Fitting a minibinder to the strand and helix of a UrcA family protein

This site on a UrcA family protein from Nitrobacteraceae poses a mixed chemical problem. An exposed strand offers backbone hydrogen bonds, which require a partner in the right register. Beside it runs a helix where nonpolar side chains lie among arginines and glutamates, so a binder must cover greasy surface while accommodating charge.

Target sequence: MKFRSRFVLAGVGLLVVIAPAKAQSQRVIVEQGGGLRQEGSVRVQTSINFFVAGPTGDSEEAQKLRDRARRTVYEMAARECDLLREVLARDCRMESVNTNINRQFGPQQAEGFNISGSMGFQITLK

Starting minibinder, 87 residues: MSKKLFEDLSVEELEEILEEIYKAKEEFLREIYDYLSSSNKKEGKLKIDIRKKIDPNGEKYTIEFEIKFSGNNLTKRKKFERIKKSQ

The two are predicted to dock like this:
């Protein structure tokens, strides 16, 4: 099960430090490992969810769909610091990019992949 | 009609509206910057979620942004809606 809890680390950060499938991407695990913060320092996390229709499984076509999904997330992440620096950031550094790819199939579902992309950045405000 | 929180944005639809997504994100970020500048606090976590919702009664995109500041538990949210017609 992909961990998408809306509430992931409070008292239960044992081994399930994760997030729910809702729009609230979670960043629960990195709280402990972050670097020092200085005044004006902000951590930005953005997420995107989308669907890629097509065959799932081990075929080459399915692998191309997964690759397309990852590339889409990475391309959005690559633009993020430029936008942040233009609008509100003096400095911007990408900390993480995660792409969760889950198969969707079933009697009432289109076959394909559900993608949850999550990107983390460290900025300083202008 | 039931609540329409369902996300069915295809990668093709995402690519088609990508520039609109970035324009909306820029608008939200400018609003947040004005807020931060007036608050004297420039610390916290900015969380930006981008979602699309296709309404069963039509093609409608909902692009939602959220910012949370740690320490004050302050949350700001903004939603953009757009009706997309099939080509």
């Amino acid at each position: 099960m992909k961990f998408r809890s809306r509430f992931v680390l409070a008292g239960v950060g044992l081994l399930v430090v994760i997030a729910p499938a809702k729009a609230q991407s979670q960043r629960v695990i990195v709280e402990q490992g972050g670097g020092l913060r200085q005044e004006g320092s902000v951590r930005v996390q953005t997420s995107i969810n989308f669907f890629v229709a097509g065959p799932t499984g081990d075929s080459e076509e399915a692998q191309k769909l997964r690759d397309r999904a990852r590339r889409t997330v990475y391309e959005m992440a690559a633009r993020e610091c430029d936008l942040l620096r233009e609008v509100l950031a003096r400095d911007c550094r990408m900390e993480s990019v995660n792409t969760n790819i889950n198969r969707q199939f079933g009697p009432q579902q289109a076959e394909g992949f559900n993608i949850s992309g999550s990107m983390g950045f460290q900025i300083t405000l202008k | 009609m039931s609540k329409k929180l369902f996300e069915d944005l295809s990668v093709e639809e995402l690519e088609e509206i990508l520039e609109e997504i970035y324009k909306a994100k820029e608008e939200f970020l400018r609003e947040i910057y004005d807020y931060l500048s007036s608050s004297n606090k420039k610390e916290g976590k900015l969380k930006i979620d981008i979602r699309k919702k296709i309404d069963p009664n039509g093609e409608k995109y909902t692009i939602e942004f959220e910012i949370k500041f740690s320490g004050n538990n302050l949350t700001k949210r903004k939603k953009f809606e757009r009706i997309k017609k099939s080509q």

In the starting model, the binder's first helix lies along the target from Phe50 and Arg68 to Leu88, while its first strand pairs with target residues Arg43 to Ser47. All structures and effects described here come from computational prediction, and none has been measured. Each variant is built on and compared with the baseline, the best design so far.

If you make L14F in this binder, predicted binding goes down. Binder Leu14 rests on target Ile48 and Phe50, whereas the larger ring reaches Phe50, Val52, Arg68 and Thr72. The pose shifts, and binder Leu9 and Val11 lose their backbone hydrogen bonds to target Phe51. The extra bulk seems to gain contact at the expense of backbone pairing.

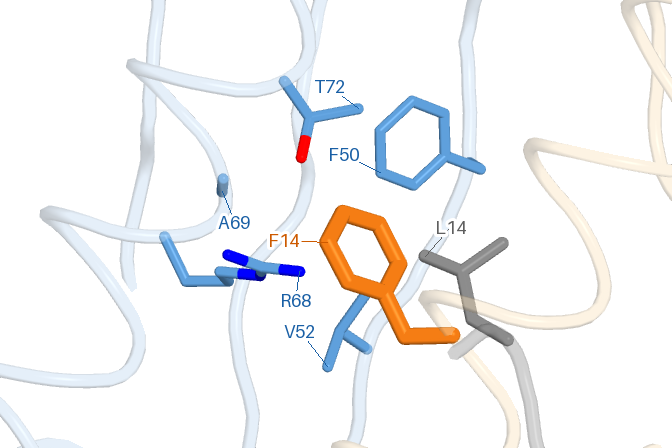
L14F near target Phe50, Val52, Arg68 and Thr72, with the old binder laid onto the new pose (old side chain gray, new one orange, target residues blue). These views use one predicted model apiece and draw its polar contacts as dashes; some don't hold up in repeat predictions, and the text doesn't count them.

According to the structural model, L14V/L46A greatly decreases binding, leaving no reliable pose. Both replacements shorten a leucine, one from target Ile48 and Phe50, the other from target Val44 along the paired strand. Lost nonpolar coverage is a plausible cause, though the two effects cannot be separated.

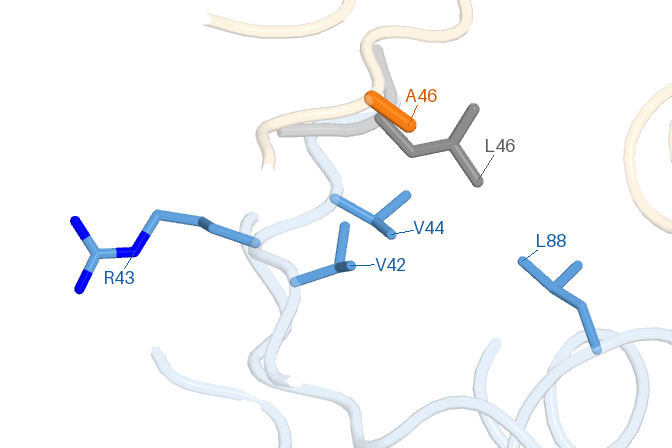
L46A with target Val42, Arg43, Val44 and Leu88.

The predicted interface for K42A is likely far worse than the baseline's. Binder Lys42 sits in a loop and only grazes target Ser41 and Val42, yet with alanine the model cannot place the binder confidently. Such slight contacts do not explain the loss.

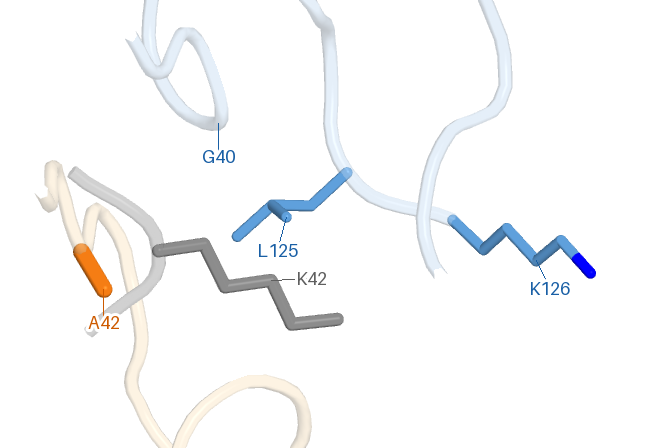
K42A near target Gly40, Leu125 and Lys126, with the variant laid onto the earlier design's pose.

With E15N/E19R, expected binding drops sharply, and no dependable pose emerges. On the binder helix, Glu15 and Glu19 form salt bridges with target Arg68 and Arg79. Asparagine removes one negative charge and arginine reverses the other, which probably spoils the match to this positive stretch of the target.

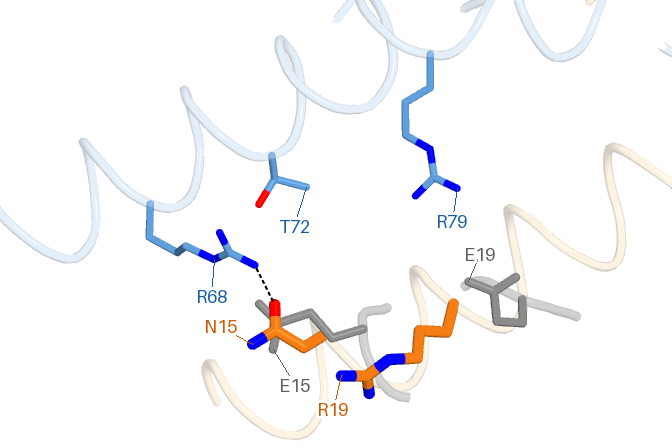
E15N/E19R with target Arg68, Thr72 and Arg79.

The model predicts that V11I/G44I increases binding. Binder Val11 touches target Phe50, Val52 and Arg68; in a shifted pose, isoleucine lies against Leu65, Arg68 and Ala69. On the binder strand, Gly44 offers only a backbone hydrogen bond to target Arg43, while Ile44 adds one to Gln45 and covers Val42 and Val44. Binder Leu9 also switches its backbone partner from target Phe51 to Ala53.

Isoleucine favors strand geometry much more than glycine does, so firmer pairing and added nonpolar contact may both help. Neither replacement is tested alone, and the pair becomes the baseline.

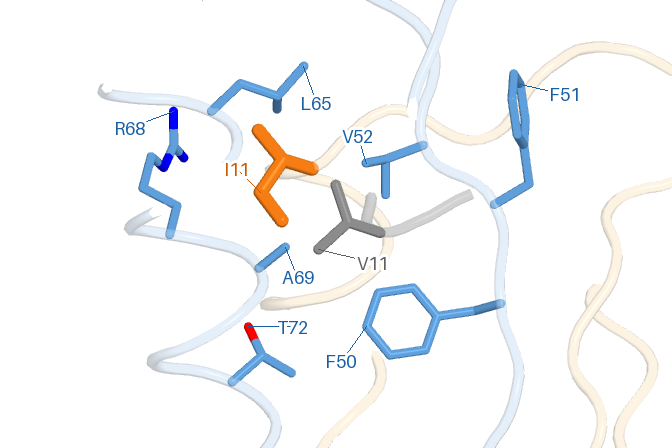
V11I with target Phe50, Val52, Leu65, Arg68 and Ala69.

For I11K/I48V, the modelled interface is likely much poorer than the baseline's. Binder Lys11 gives up isoleucine's contacts with target Leu65 and Ala69 and only brushes the like-charged Arg68, which loses its salt bridge to binder Glu12. Binder Val48 keeps its backbone bonds but no longer reaches target Thr46. Placing charge in a nonpolar patch looks costly, although the shorter strand residue may contribute.

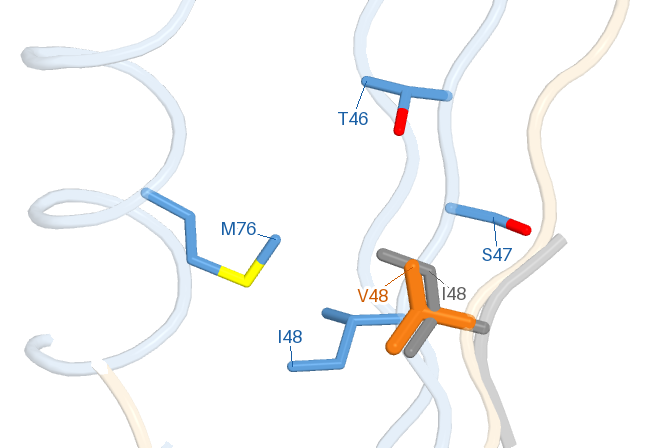
I48V with target Thr46, Ser47, Ile48 and Met76.

If you make Y33W/I44Q, predicted binding falls. Binder Tyr33 touches target Leu88 and hydrogen-bonds to the backbone of Lys126; tryptophan trades that bond for contact with Leu125 and Lys126. Binder Gln44 loses target Val44 and the backbone bond to Gln45. The pose shifts and the strand slips back toward its starting register, suggesting that glutamine may hold it less well than isoleucine.

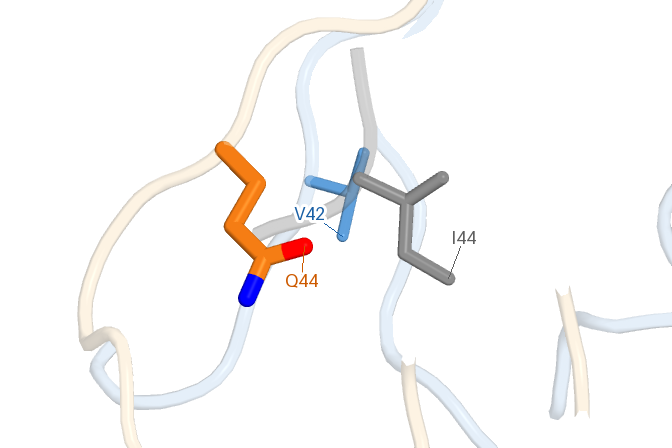
I44Q beside target Val42, with the old binder laid onto the new pose.

According to the structural model, I21K/L46M weakens binding greatly. Binder Ile21 lies at the fringe of target Met76, and lysine makes no lasting target contact. Binder Met46 retains leucine's backbone bonds and its contact with target Thr46. The larger changes occur elsewhere, as binder Leu18, Tyr22 and Ile44 lose target Thr72, Met76 and Val42, respectively. The replacements may disturb how the binder's helix and strand sit together.

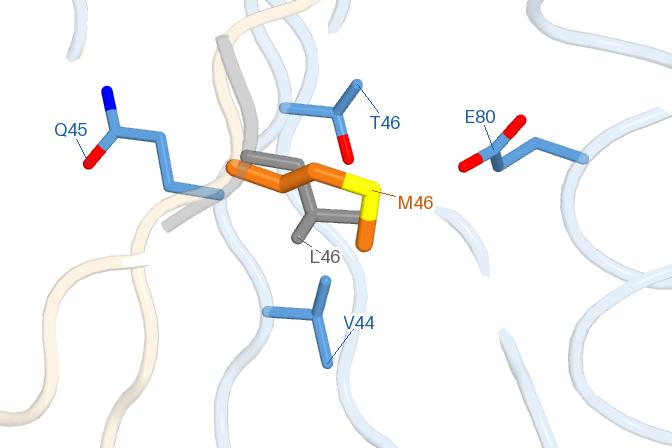
L46M with target Val44, Gln45, Thr46 and Glu80.

The predicted interface for Y33K is likely on a par with the baseline's. The binder loses tyrosine's contacts with target Leu88 and Lys126, but lysine donates a hydrogen bond to the backbone of Val87. An aromatic ring appears dispensable here. The baseline keeps Tyr33.

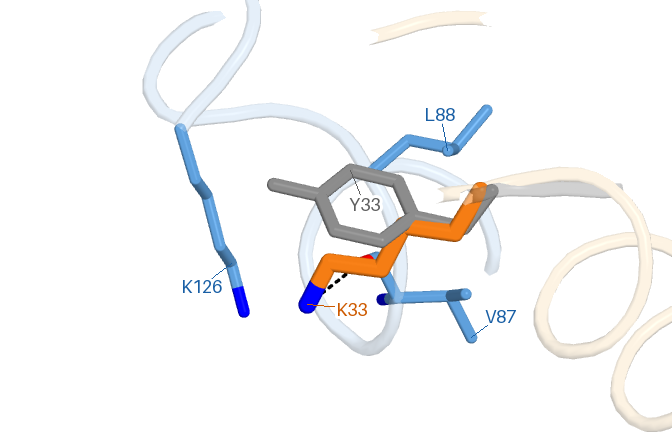
Y33K with target Val87, Leu88 and Lys126.

Make L9R/L14I, and expected binding goes down. Arginine in the binder loop preserves the backbone bond to target Ala53. Binder Ile14 still touches target Phe50 but loses Thr72. Isoleucine branches closer to the backbone than leucine and may fit this helical position less well, though the arginine could also carry a cost.

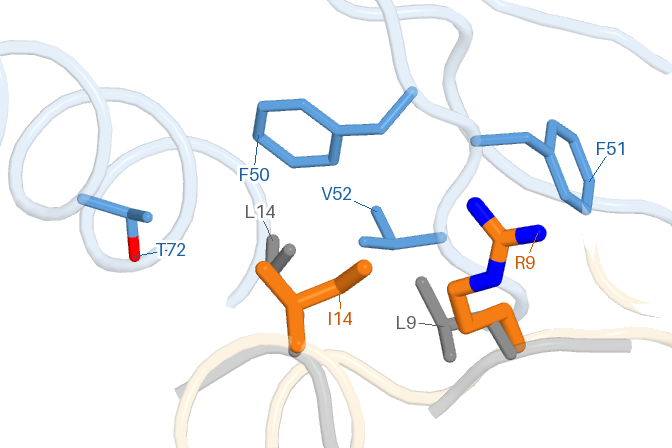
L9R/L14I with target Phe50, Phe51, Val52 and Thr72.

The model has L14Y/R30Y decreasing binding. Binder Tyr14 keeps target Phe50 and loses Thr72, while Tyr30 rests on target Val87 just as arginine does. Binder Leu18 also comes away from target Met76. Every variant so far that replaces Leu14 fares worse, which suggests a preference for its shape, though only L14F tests this alone.

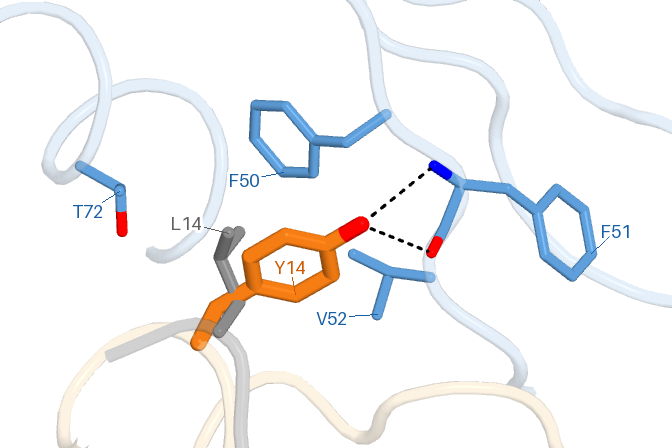
L14Y with target Phe50, Phe51, Val52 and Thr72.

For L9M/I11A, the computed interface is likely far worse than the baseline's. Binder Met9 maintains the backbone bond to target Ala53, but Ala11 reaches only Arg68 and leaves Leu65 and Ala69 behind. No charge is introduced, so the loss of nonpolar bulk at position 11 is the likelier explanation.

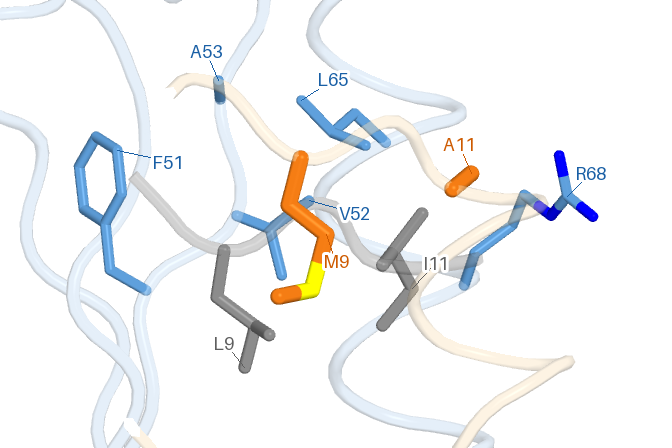
L9M/I11A near target Val52, Ala53, Leu65 and Arg68, with the old binder laid onto the new pose.

If you make Y22E, predicted binding stays about where it is. Binder Tyr22 lies on target Met76 and Arg79, while glutamate gives up both and sits near the like-charged Glu80. The contacts would suggest a penalty and do not account for this tolerance. Tyr22 stays in the baseline.

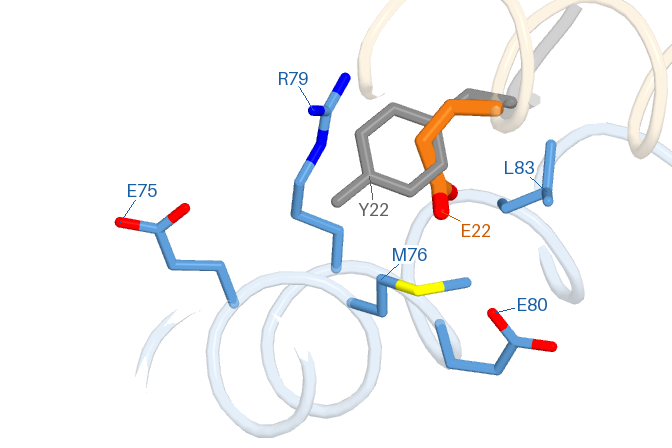
Y22E with target Met76, Arg79, Glu80 and Leu83.

According to the structural model, K45L leaves binding essentially unaffected. Either side chain on the binder strand leans on target Gln45, so the lysine's charge seems to matter little. A new salt bridge from binder Glu43 to target Arg43 brings no clear gain, and the baseline is unchanged.

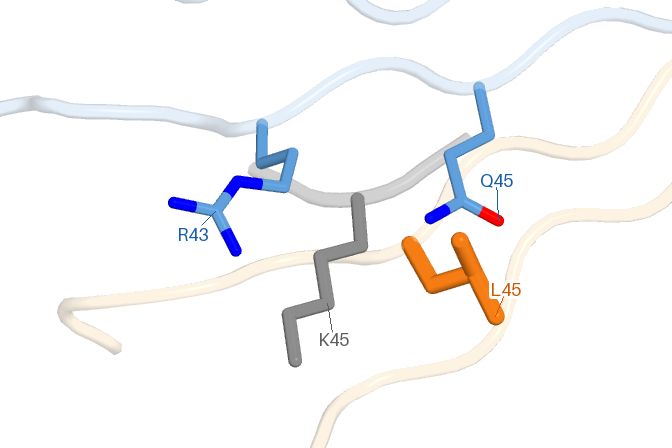
K45L near target Arg43 and Gln45, with the old binder laid onto the new pose.

The modelled interface for I11D/K42H is likely worse than the baseline's. Binder His42 keeps the backbone bond that lysine now makes with target Arg43. Binder Asp11 forms a salt bridge with target Arg68 but abandons Leu65 and Ala69, and binder Leu9, Glu12 and Leu14 lose their links to Ala53, Arg68 and Phe50, respectively. Even a complementary charge seems a poor substitute for nonpolar contact here.

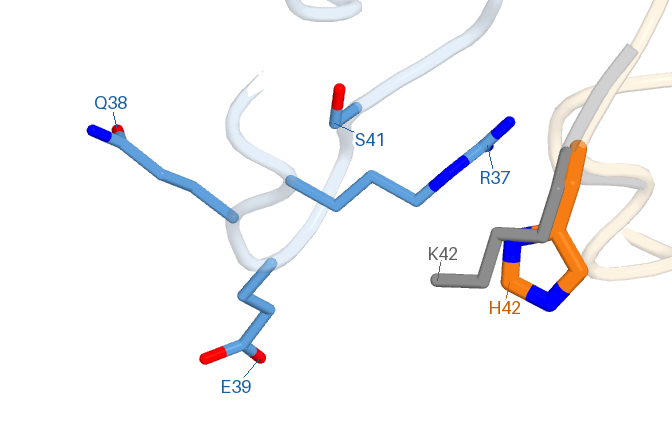
K42H with target Arg37, Gln38, Glu39 and Ser41.

With I44V, expected binding holds steady. Like isoleucine, the binder's valine covers target Val42 and Val44 and keeps the backbone bonds to Arg43 and Gln45. Both residues are nonpolar and branch next to the backbone, which probably matters more than one extra carbon. The baseline retains Ile44.

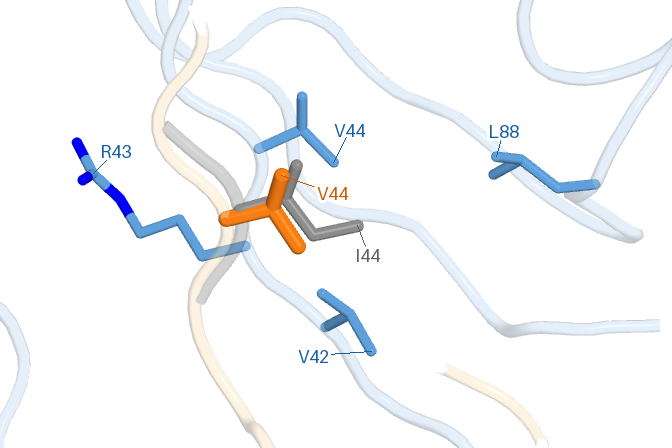
I44V with target Val42, Arg43, Val44 and Leu88.

The structural model indicates that K25Q/E26L increases binding. Binder Gln25 turns a salt bridge with target Glu80 into a hydrogen bond and still touches Leu83. Binder Glu26 sits on target Leu83 and Val87, close to the negative Glu86; leucine instead lies against Leu83 and Glu86, and binder Arg30 gains a salt bridge to Glu86. Relief of charge repulsion is a reasonable explanation, though neither replacement is isolated. Both join the baseline.

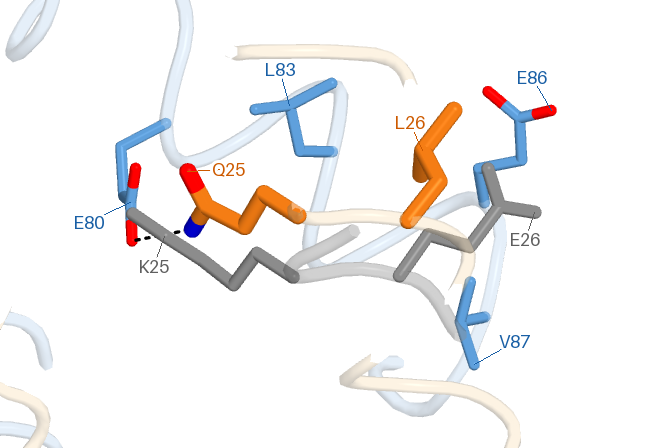
K25Q/E26L near target Glu80, Leu83, Glu86 and Val87, with the old binder laid onto the new pose.

The predicted interface for K42N/K78S is likely about equal to the baseline's. Binder Asn42 preserves the backbone bond to target Arg43, and binder position 78, on the third strand, has no lasting target contact with either residue. Lysine is thus apparently unnecessary at position 42 in this baseline, despite the alanine result in the starting design. Neither replacement is kept.

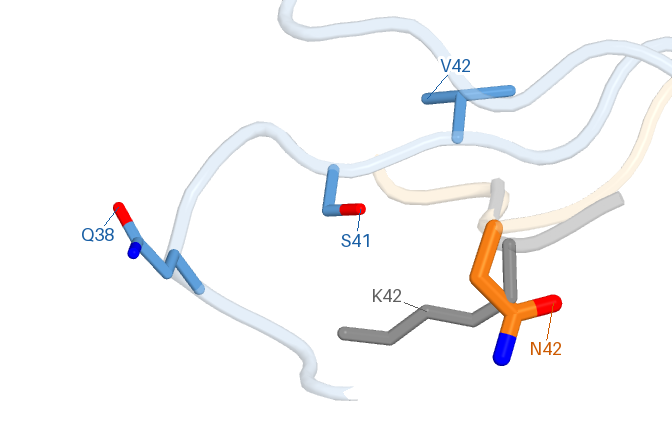
K42N with target Gln38, Ser41 and Val42.

If you make T62V, predicted binding goes up. This position on the binder's second strand has no persistent target contact before or after, and elsewhere binder Glu12 merely stops packing against target Arg68 while keeping its salt bridge. The contacts do not explain the gain. Swapping a hydroxyl for a methyl might stabilize the binder's own fold, but that is conjecture. The replacement is carried forward.

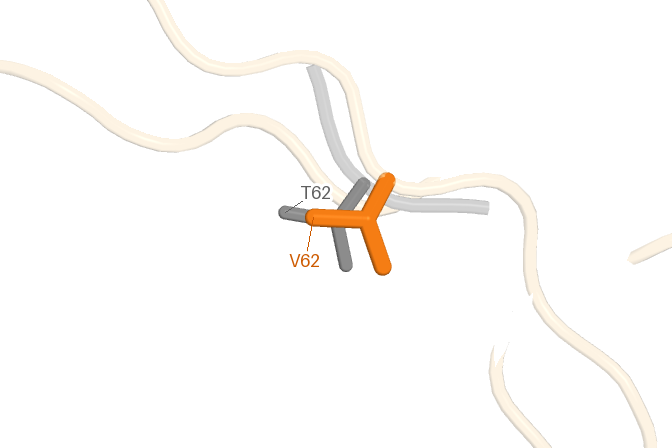
T62V, with no target residue close enough to be drawn.

The best design overall carries V11I/K25Q/E26L/G44I/T62V. It is predicted to bind far better than the starting design, with a confidently modelled interface.

Final sequence: MSKKLFEDLSIEELEEILEEIYKAQLEFLREIYDYLSSSNKKEIKLKIDIRKKIDPNGEKYVIEFEIKFSGNNLTKRKKFERIKKSQ

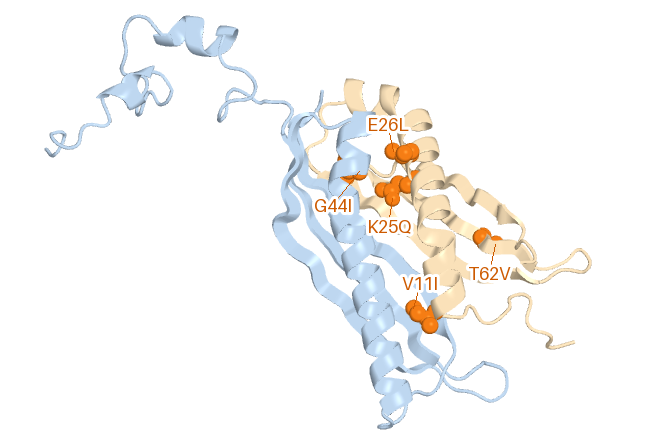
The whole final complex, with the target pale blue, the binder pale orange and the side chains that differ from the start as orange spheres.

For this target, the predictions favor a binder that pairs with the exposed strand and matches the helix patch by patch. Binder positions 42, 44, 46, 48 and 50 supply backbone hydrogen bonds along target Arg43 to Asn49. Position 44 suits isoleucine or valine over target Val42 and Val44, while Leu46 and Ile48 are safest retained. At the start of the binder helix, the models favor isoleucine at 11 against target Leu65 and Ala69, and leucine at 14 against Phe50 and Thr72.

Farther along, the favored pattern keeps binder Glu12 and Glu15 opposite target Arg68, and Glu19 opposite Arg79. Where the target turns acidic, it places Gln25 by target Glu80, Leu26 by Leu83 and Arg30 by Glu86. Valine is preferred at binder position 62, away from the interface, and positions 22, 33 and 45 each tolerate a very different side chain.

The predictions argue against charged or very small residues at binder position 11, aromatic or differently branched residues at 14, alanine at 42, and giving up the glutamates that face the target's arginines. Much of this guidance rests on paired replacements, so it is firmer for the combinations than for any one residue.